# Minibinder variants against acylphosphatase

Target, acylphosphatase: MTTNNNGQAEERRAKTVRVLIKGRIQGVFYRNWTVENARELGMNGWVRNRRDGSVEALFSGDTQLVDRMVEKCRCGPNGASVTGVQVHPSSETAGDGFQKKPTL

Starting minibinder: QGPPLINRRELEEYVSLLRSLGLTTQQRKLAIEFLEDALAGDPQEGEARFLVGQIKNPRDREEIRKMFTEIFARAQ

The two are predicted to dock like this:
């Protein structure tokens, strides 16, 4: 809990982000790595391959943990070569749990 | 996402094969994850090639390559 600028207690905040990851990342089990790490951090959402070679994910959870998950995505698993991570705020409802979605 | 390339019984048979090989825990985990994707109709050929490339033991590597080849042949 942190206080705001008038001394009142603040609740921990949740956020949802949609993330687009680019690089040589499909074909190295990036999605499975993402599921494992997202579940460890308590994220709800999903991850999928896109036909353009990128990986797209939705991460929903505690703001600090979402930020930590995004930073993990900049490295990825062994074998990944991440060249870019684009992060966009999102109002999409994530549902319960974290899973893979079909390639889009 | 296409039709399943394997069914649940076939997945269990392949898992038994995987347990008979000298794969590391991580290699076996990744192979099982590929099989789950094949069951779901969304196997990733690049992941199969990546896994094969990680296996040092030539007999194990050939067995895994053969398994993947059999699975992908069903998509044709």
């Amino acid at each position: 809990m942190t206080t705001n600028n008038n001394g009142q207690a603040e609740e921990r905040r949740a956020k949802t982000v949609r993330v687009l990851i680019k690089g040589r990342i499909q074909g190295v089990f990036y999605r499975n790595w993402t599921v494992e790490n997202a579940r460890e951090l308590g994220m709800n959402g999903w991850v999928r391959n896109r036909r353009d070679g990128s990986v797209e994910a939705l991460f929903s959870g505690d703001t600090q943990l979402v930020d930590r998950m995004v930073e993990k995505c900049r490295c990825g698993p062994n074998g990944a070569s991440v060249t870019g991570v684009q992060v966009h705020p999102s109002s999409e409802t994530a549902g319960d749990g974290f899973q893979k979605k079909p390639t889009l | 996402q296409g039709p399943p390339l394997i069914n649940r019984r076939e997945l269990e048979e392949y898992v038994s094969l995987l347990r008979s090989l000298g794969l590391t825990t991580q290699q076996r985990k990744l192979a099982i994850e590929f099989l789950e994707d094949a069951l779901a109709g969304d196997p990733q050929e690049g992941e199969a090639r990546f896994l094969v490339g990680q296996i040092k033991n030539p007999r194990d590597r050939e067995e895994i390559r053969k398994m993947f080849t059999e699975i992908f042949a069903r998509a044709q």

Every structure and effect described here was computed by a prediction model rather than measured.

## Binder position 47 and the neighbouring helix

Step 1 introduced E47M into helix 3 of the starting design, which served as the template (the best design so far). Predicted affinity was much lower. Binder E47 had lain against target G27 and F29, accepted a hydrogen bond from the F29 backbone and formed a salt bridge with target R31. Methionine has similar reach but no carboxylate, so it probably could not replace those polar interactions. The model found no reliable placement for the variant, and the template was kept.

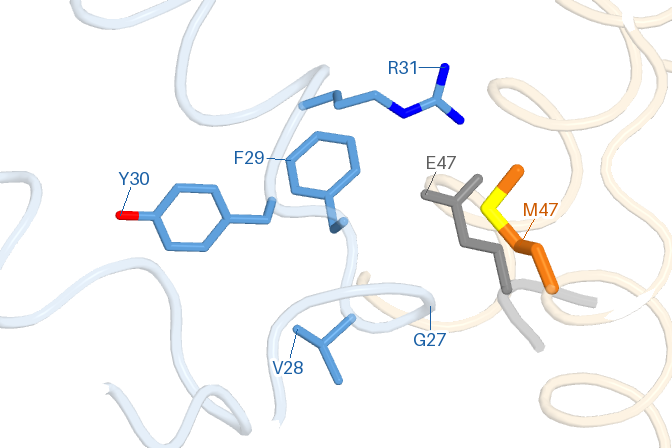
Binder mutation E47M beside target residues G27 to R31, with the old side chain in gray, the new one in orange and the target's residues in blue. Throughout, dashed lines are the polar contacts of just the one model drawn; some don't hold up in repeat predictions, and the text doesn't count them.

Step 2 combined L18V, E33S and D60N, and came out far behind the template in the prediction. Binder L18 in helix 1 and D60 in helix 4 had no consistent contact with the target, whereas E33 in helix 2 rested against target N32. A serine may be too short to reach that residue, but the other mutations could have disturbed the binder's own fold. With no dependable bound structure, the cause remained open.

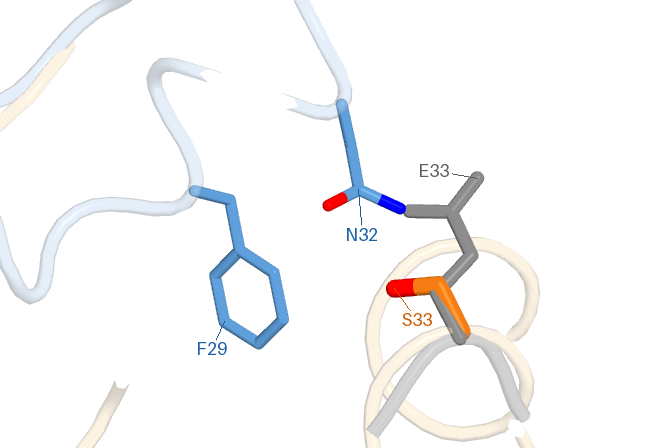
Binder E33S near target F29 and N32, with the variant superimposed on the template's pose.

Step 3 applied L30Y, D42L and E47R, which together were expected to reduce affinity sharply. In the template, binder L30 touched target F29, and binder D42 hydrogen-bonded to target T103, including its backbone. Tyrosine added bulk, leucine removed a polar side chain, and arginine put a positive charge where a negative one had paired with target R31. Charge repulsion was a plausible cause, although the variant's placement was uncertain and any of the mutations could have contributed.

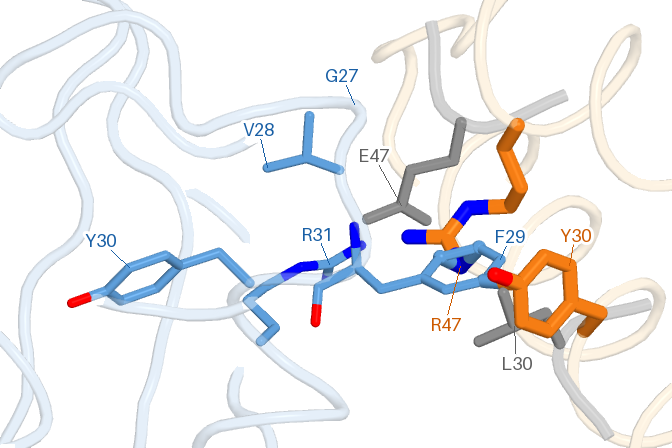
Binder E47R and L30Y alongside target G27, V28, F29, Y30 and R31.

Step 4 made E47V alone, leaving the design much less likely to bind, by the model. No convincing complex emerged. Valine is short, branched and nonpolar, with nothing to offer the backbone NH of target F29 or the charge of R31. Together with methionine, it suggested that hydrophobic contact was not enough at this position, whatever the side chain's length.

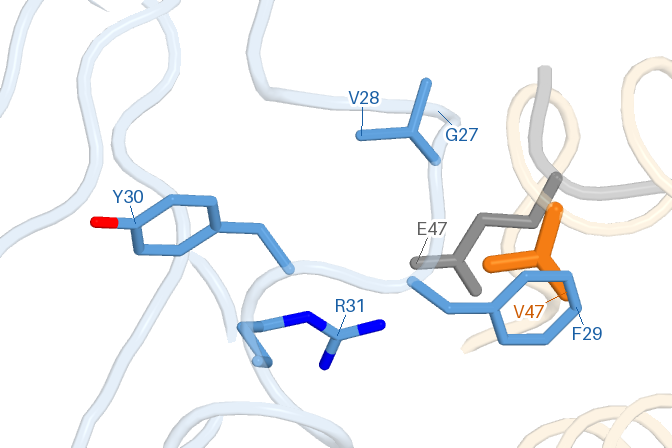
Binder E47V by target residues G27 to R31, with the variant overlaid on the template's pose.

Step 5 brought together K29R, L30D and F50R, and predicted affinity was lower. Binder K29 had formed a salt bridge with target E36, binder L30 had met target F29, and binder F50 had covered target V28 and F29. Arginine preserved the charge at position 29, but the other mutations put charged groups where nonpolar surfaces had met. Such groups are costly to strip of water, which may explain the loss, though the model gave no firm arrangement to inspect.

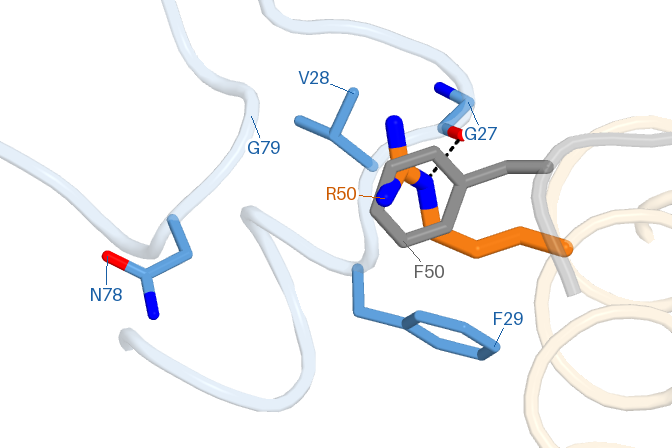
Binder F50R with target G27, V28, F29, N78 and G79.

Step 6 changed the binder by L18V, E36R and E47Q, and the variant fell far behind in the prediction. Of the original residues, only binder E47 had engaged the target consistently. Glutamine keeps glutamate's shape but lacks its charge, so it cannot form a salt bridge with target R31 and is a weaker partner for backbone NH groups. That reading fitted the earlier steps, but the variant could not be placed reliably, and the accompanying mutations might also have mattered.

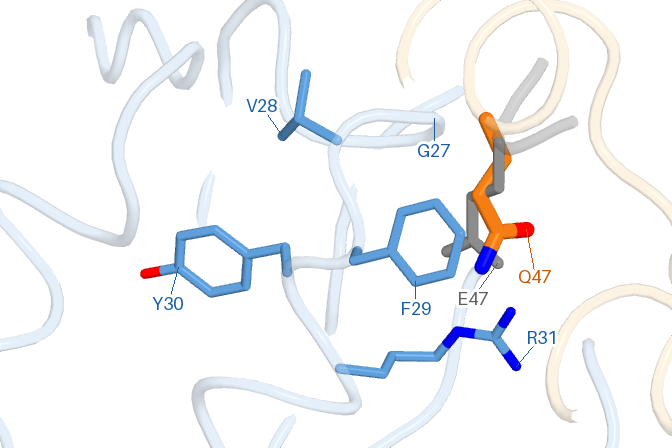
Binder E47Q next to the target segment from G27 to R31.

Step 7 made the single mutation E47D, and predicted affinity was much higher. Binder D47 still lay against target G27 and F29, and it now hydrogen-bonded to the backbone of V28 as well as F29. The salt bridge with target R31 passed from position 47 to binder D42, which let go of the target T103 backbone, while binder F34 came into contact with target F29. Aspartate is one methylene shorter than glutamate, which probably seated the same charge better against the loop's NH groups. This variant became the template.

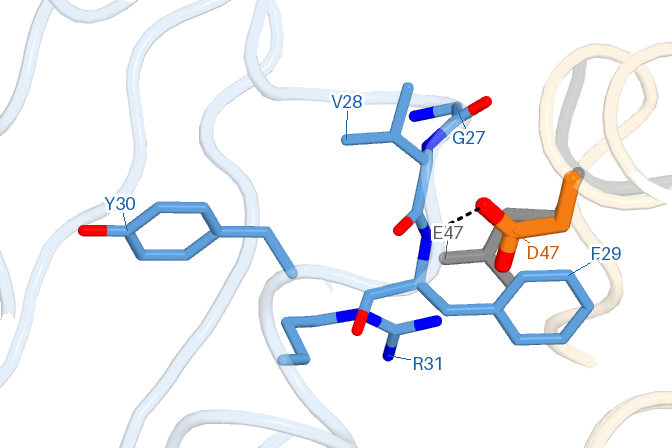
Binder E47D with target G27, V28, F29, Y30 and R31.

## Helix 3 and the target loop around F29

Step 8 added L30T, G46A and F50H to the new template, a combination expected to reduce affinity greatly. The binder shifted on the target. Its residue 30 moved from target F29 to G27, and A46 lost the faint contact that glycine had made with G27. Binder F50 had sat against target V28, F29 and G79, whereas H50 only grazed R24, Q26, G27 and V28.

Elsewhere, binder Q26 gained hydrogen bonds to the backbone of target V28 and N78, and binder K29 left target E36 to rest on F29. Binder F34 parted from target F29, as did binder D42 from target R31. The new contacts apparently did not make up for the disrupted ones, although no single mutation could be blamed.

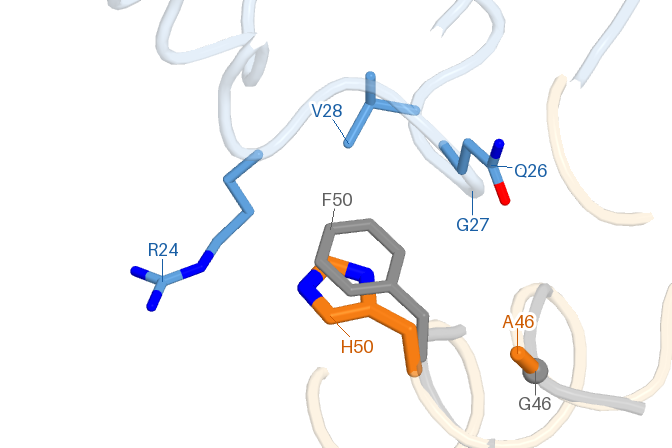
Binder F50H and G46A near target R24, Q26, G27 and V28, with the old binder superimposed on the new pose.

Step 9 tested D47L, and the model rated the design far less likely to bind. Leucine resembles aspartate in outline, but its side chain cannot accept hydrogen bonds from the backbone of target V28 and F29. The variant had no well-defined binding position, which again suggested that this site needed the carboxylate.

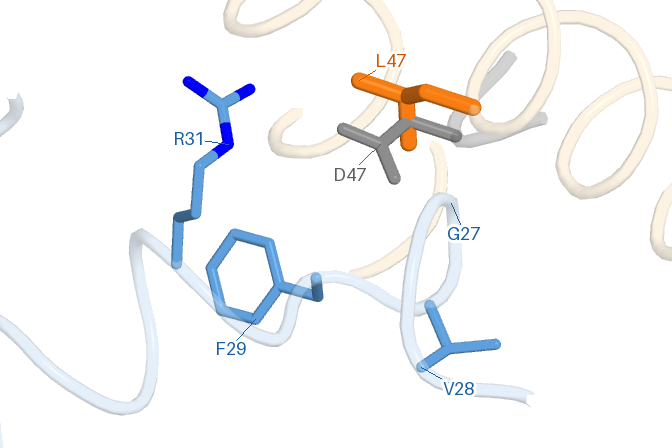
Binder D47L beside target G27, V28, F29 and R31.

Step 10 combined D42N, Q44I and D47T, giving much lower predicted affinity. Each mutation altered a polar partner: binder D42 had paired with target R31, Q44 had hydrogen-bonded to target N49, and D47 had held the target loop's backbone. Asparagine and threonine lack the negative charge, and isoleucine has no polar group at all. The model did not settle on a complex. Losing the acid at position 47 may have been enough, so little could be concluded about the other positions.

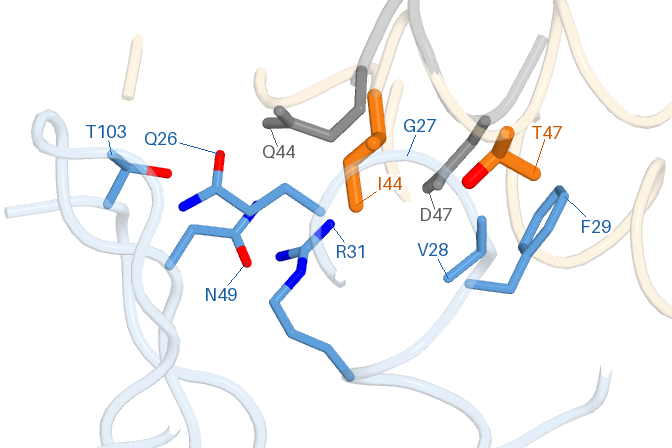
Binder D47T and Q44I among target Q26 to F29, R31, N49 and T103, with the variant overlaid on the template's pose.

Step 11 introduced L51D, which came out far behind the template in the prediction. Binder L51, a helical turn beyond D47, had leaned on target F29, and the variant could not be positioned with confidence. A carboxylate is a poor substitute for leucine against a phenyl ring. The same residue that suited the backbone at position 47 probably met a nonpolar surface here.

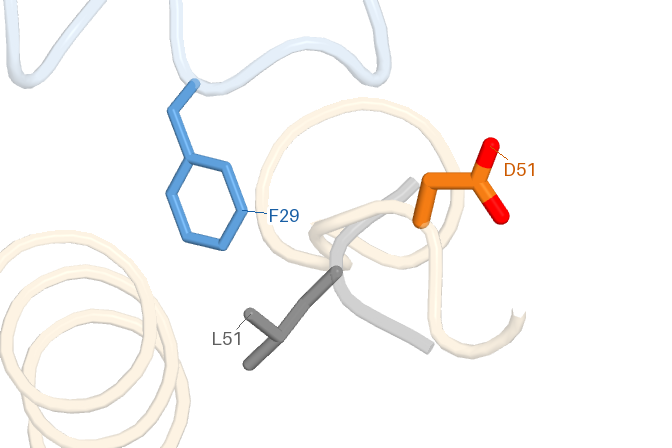
Binder L51D and target F29, with the variant placed on the template's pose.

Step 12 made G46I, and predicted affinity was much lower. Binder G46 had only brushed target G27. Isoleucine made similarly light contact with Q26 and G27, but the whole binder moved. Binder D42 and Q44 gained hydrogen bonds to target T103, and D47 replaced D42 as the partner of target R31. Meanwhile, binder D47 lost its packing against target G27, and binder F34 left target F29. Glycine's lack of a side chain probably allowed a close approach that isoleucine obstructed.

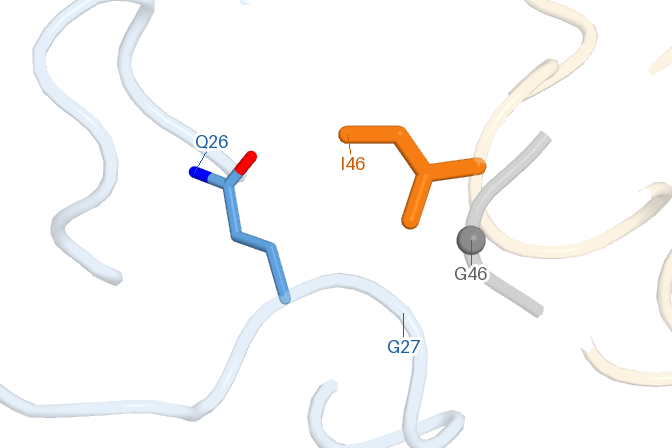
Binder G46I next to target Q26 and G27.

## The binder's N terminus

Step 13 tested Q1M, which was expected to reduce affinity. Binder Q1 had rested against target P102, whereas methionine hardly reached it. The more hydrophobic side chain thus made less contact with the proline, for reasons the structure did not reveal. The template still carried E47D alone.

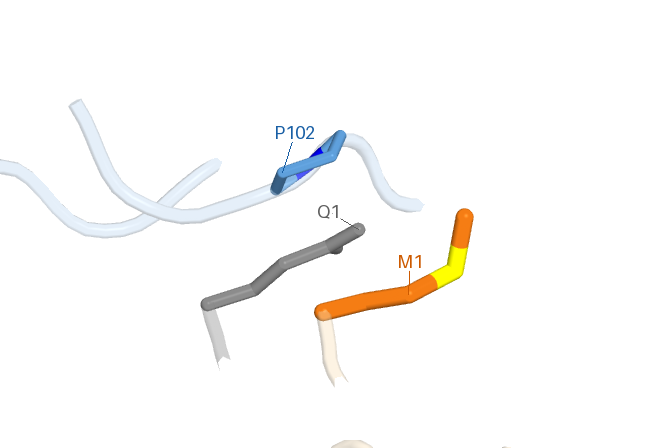
Binder Q1M beside target P102.

## Helix 2 and the target F29 ring

Step 14 applied S16A, L30Q and F34L, and the variant came out ahead in the prediction. Binder position 16 made no lasting contact with the target before or after, while positions 30 and 34 both stayed against target F29. Glutamine can meet a ring with its methylene groups, and leucine offers a smaller nonpolar surface than phenylalanine. The unchanged contacts did not explain the gain or show which mutation produced it. All three were carried into the template.

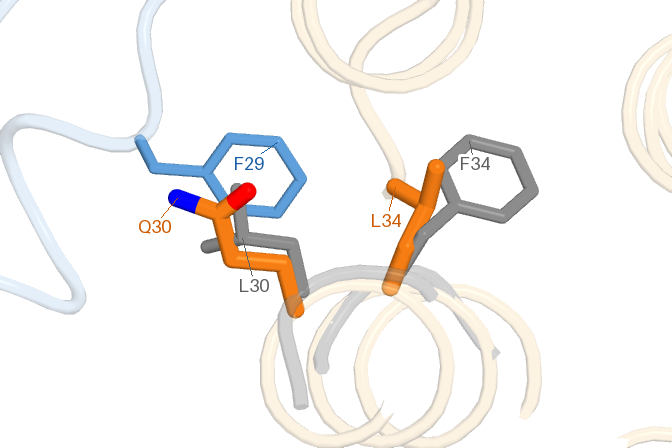
Binder L30Q and F34L around target F29.

Step 15 made Q30N, and predicted affinity was about the same. Binder N30 touched target F29 as glutamine had, suggesting that either length of amide side chain fitted. The salt bridge between binder D42 and target R31 disappeared without evident cost. The template retained Q30.

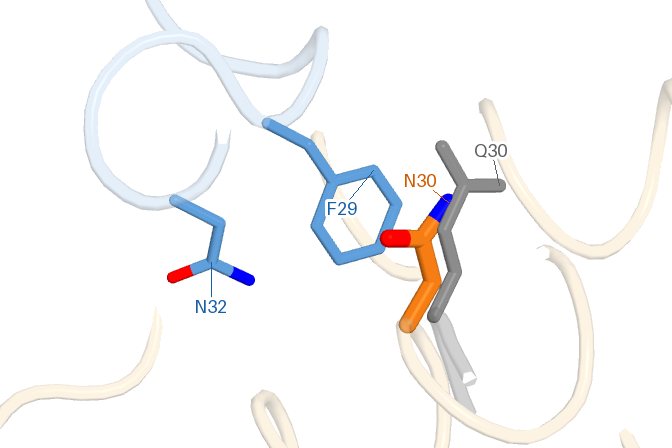
Binder Q30N with target F29 and N32.

Step 16 introduced L34V, which was expected to enhance affinity greatly. Valine kept the contact with target F29, and the differences appeared in the binder's nearby loop. Binder D42 gave up its salt bridge with target R31 and settled against T103, while binder Q44 lay along target R31 and hydrogen-bonded to N49. The smaller side chain may have let this loop sit more closely on the target. The variant became the template.

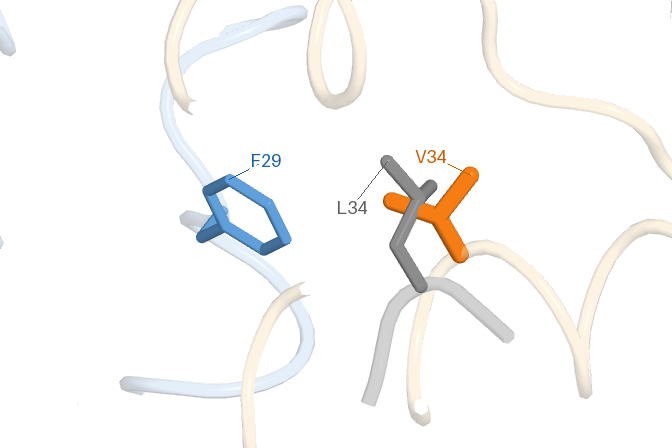
Binder L34V beside target F29.

## The whole interface

The best design was that of step 16, which differed from the start by S16A, L30Q, F34V and E47D and had much higher predicted affinity.

Its sequence: QGPPLINRRELEEYVALLRSLGLTTQQRKQAIEVLEDALAGDPQEGDARFLVGQIKNPRDREEIRKMFTEIFARAQ

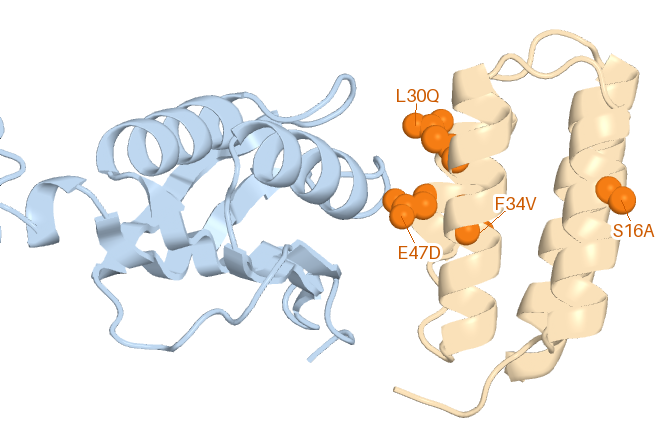
The whole final complex, with the target in pale blue, the binder in pale orange and the side chains that differ from the start as orange spheres.

Above all, the predictions favored a short acidic side chain at binder position 47. In the confidently modelled final complex, D47 hydrogen-bonded to the backbone of target G27, V28 and F29 and paired with R31. Aspartate ranked well above glutamate, and every variant without an acid there fell far behind.

Around target F29, the model favored nonpolar side chains at binder positions 34, 50 and 51. Valine was preferred to leucine at 34, although the support for F50 came only from combined mutations. Position 30 accepted glutamine or asparagine, and glycine was much preferred to isoleucine at 46.

The surrounding contacts came from polar residues. Binder K29 paired with target E36, binder D37 with target R31 and K100, binder D42 bonded to target T103, and binder Q44 to target N49 and T103, though none of these was mutated alone. Beside target P102, glutamine was favored over methionine at position 1. The predictions argued most clearly against removing the carboxylate at 47, placing an acid at 51 beside the target's F29 ring, and adding bulk at 46.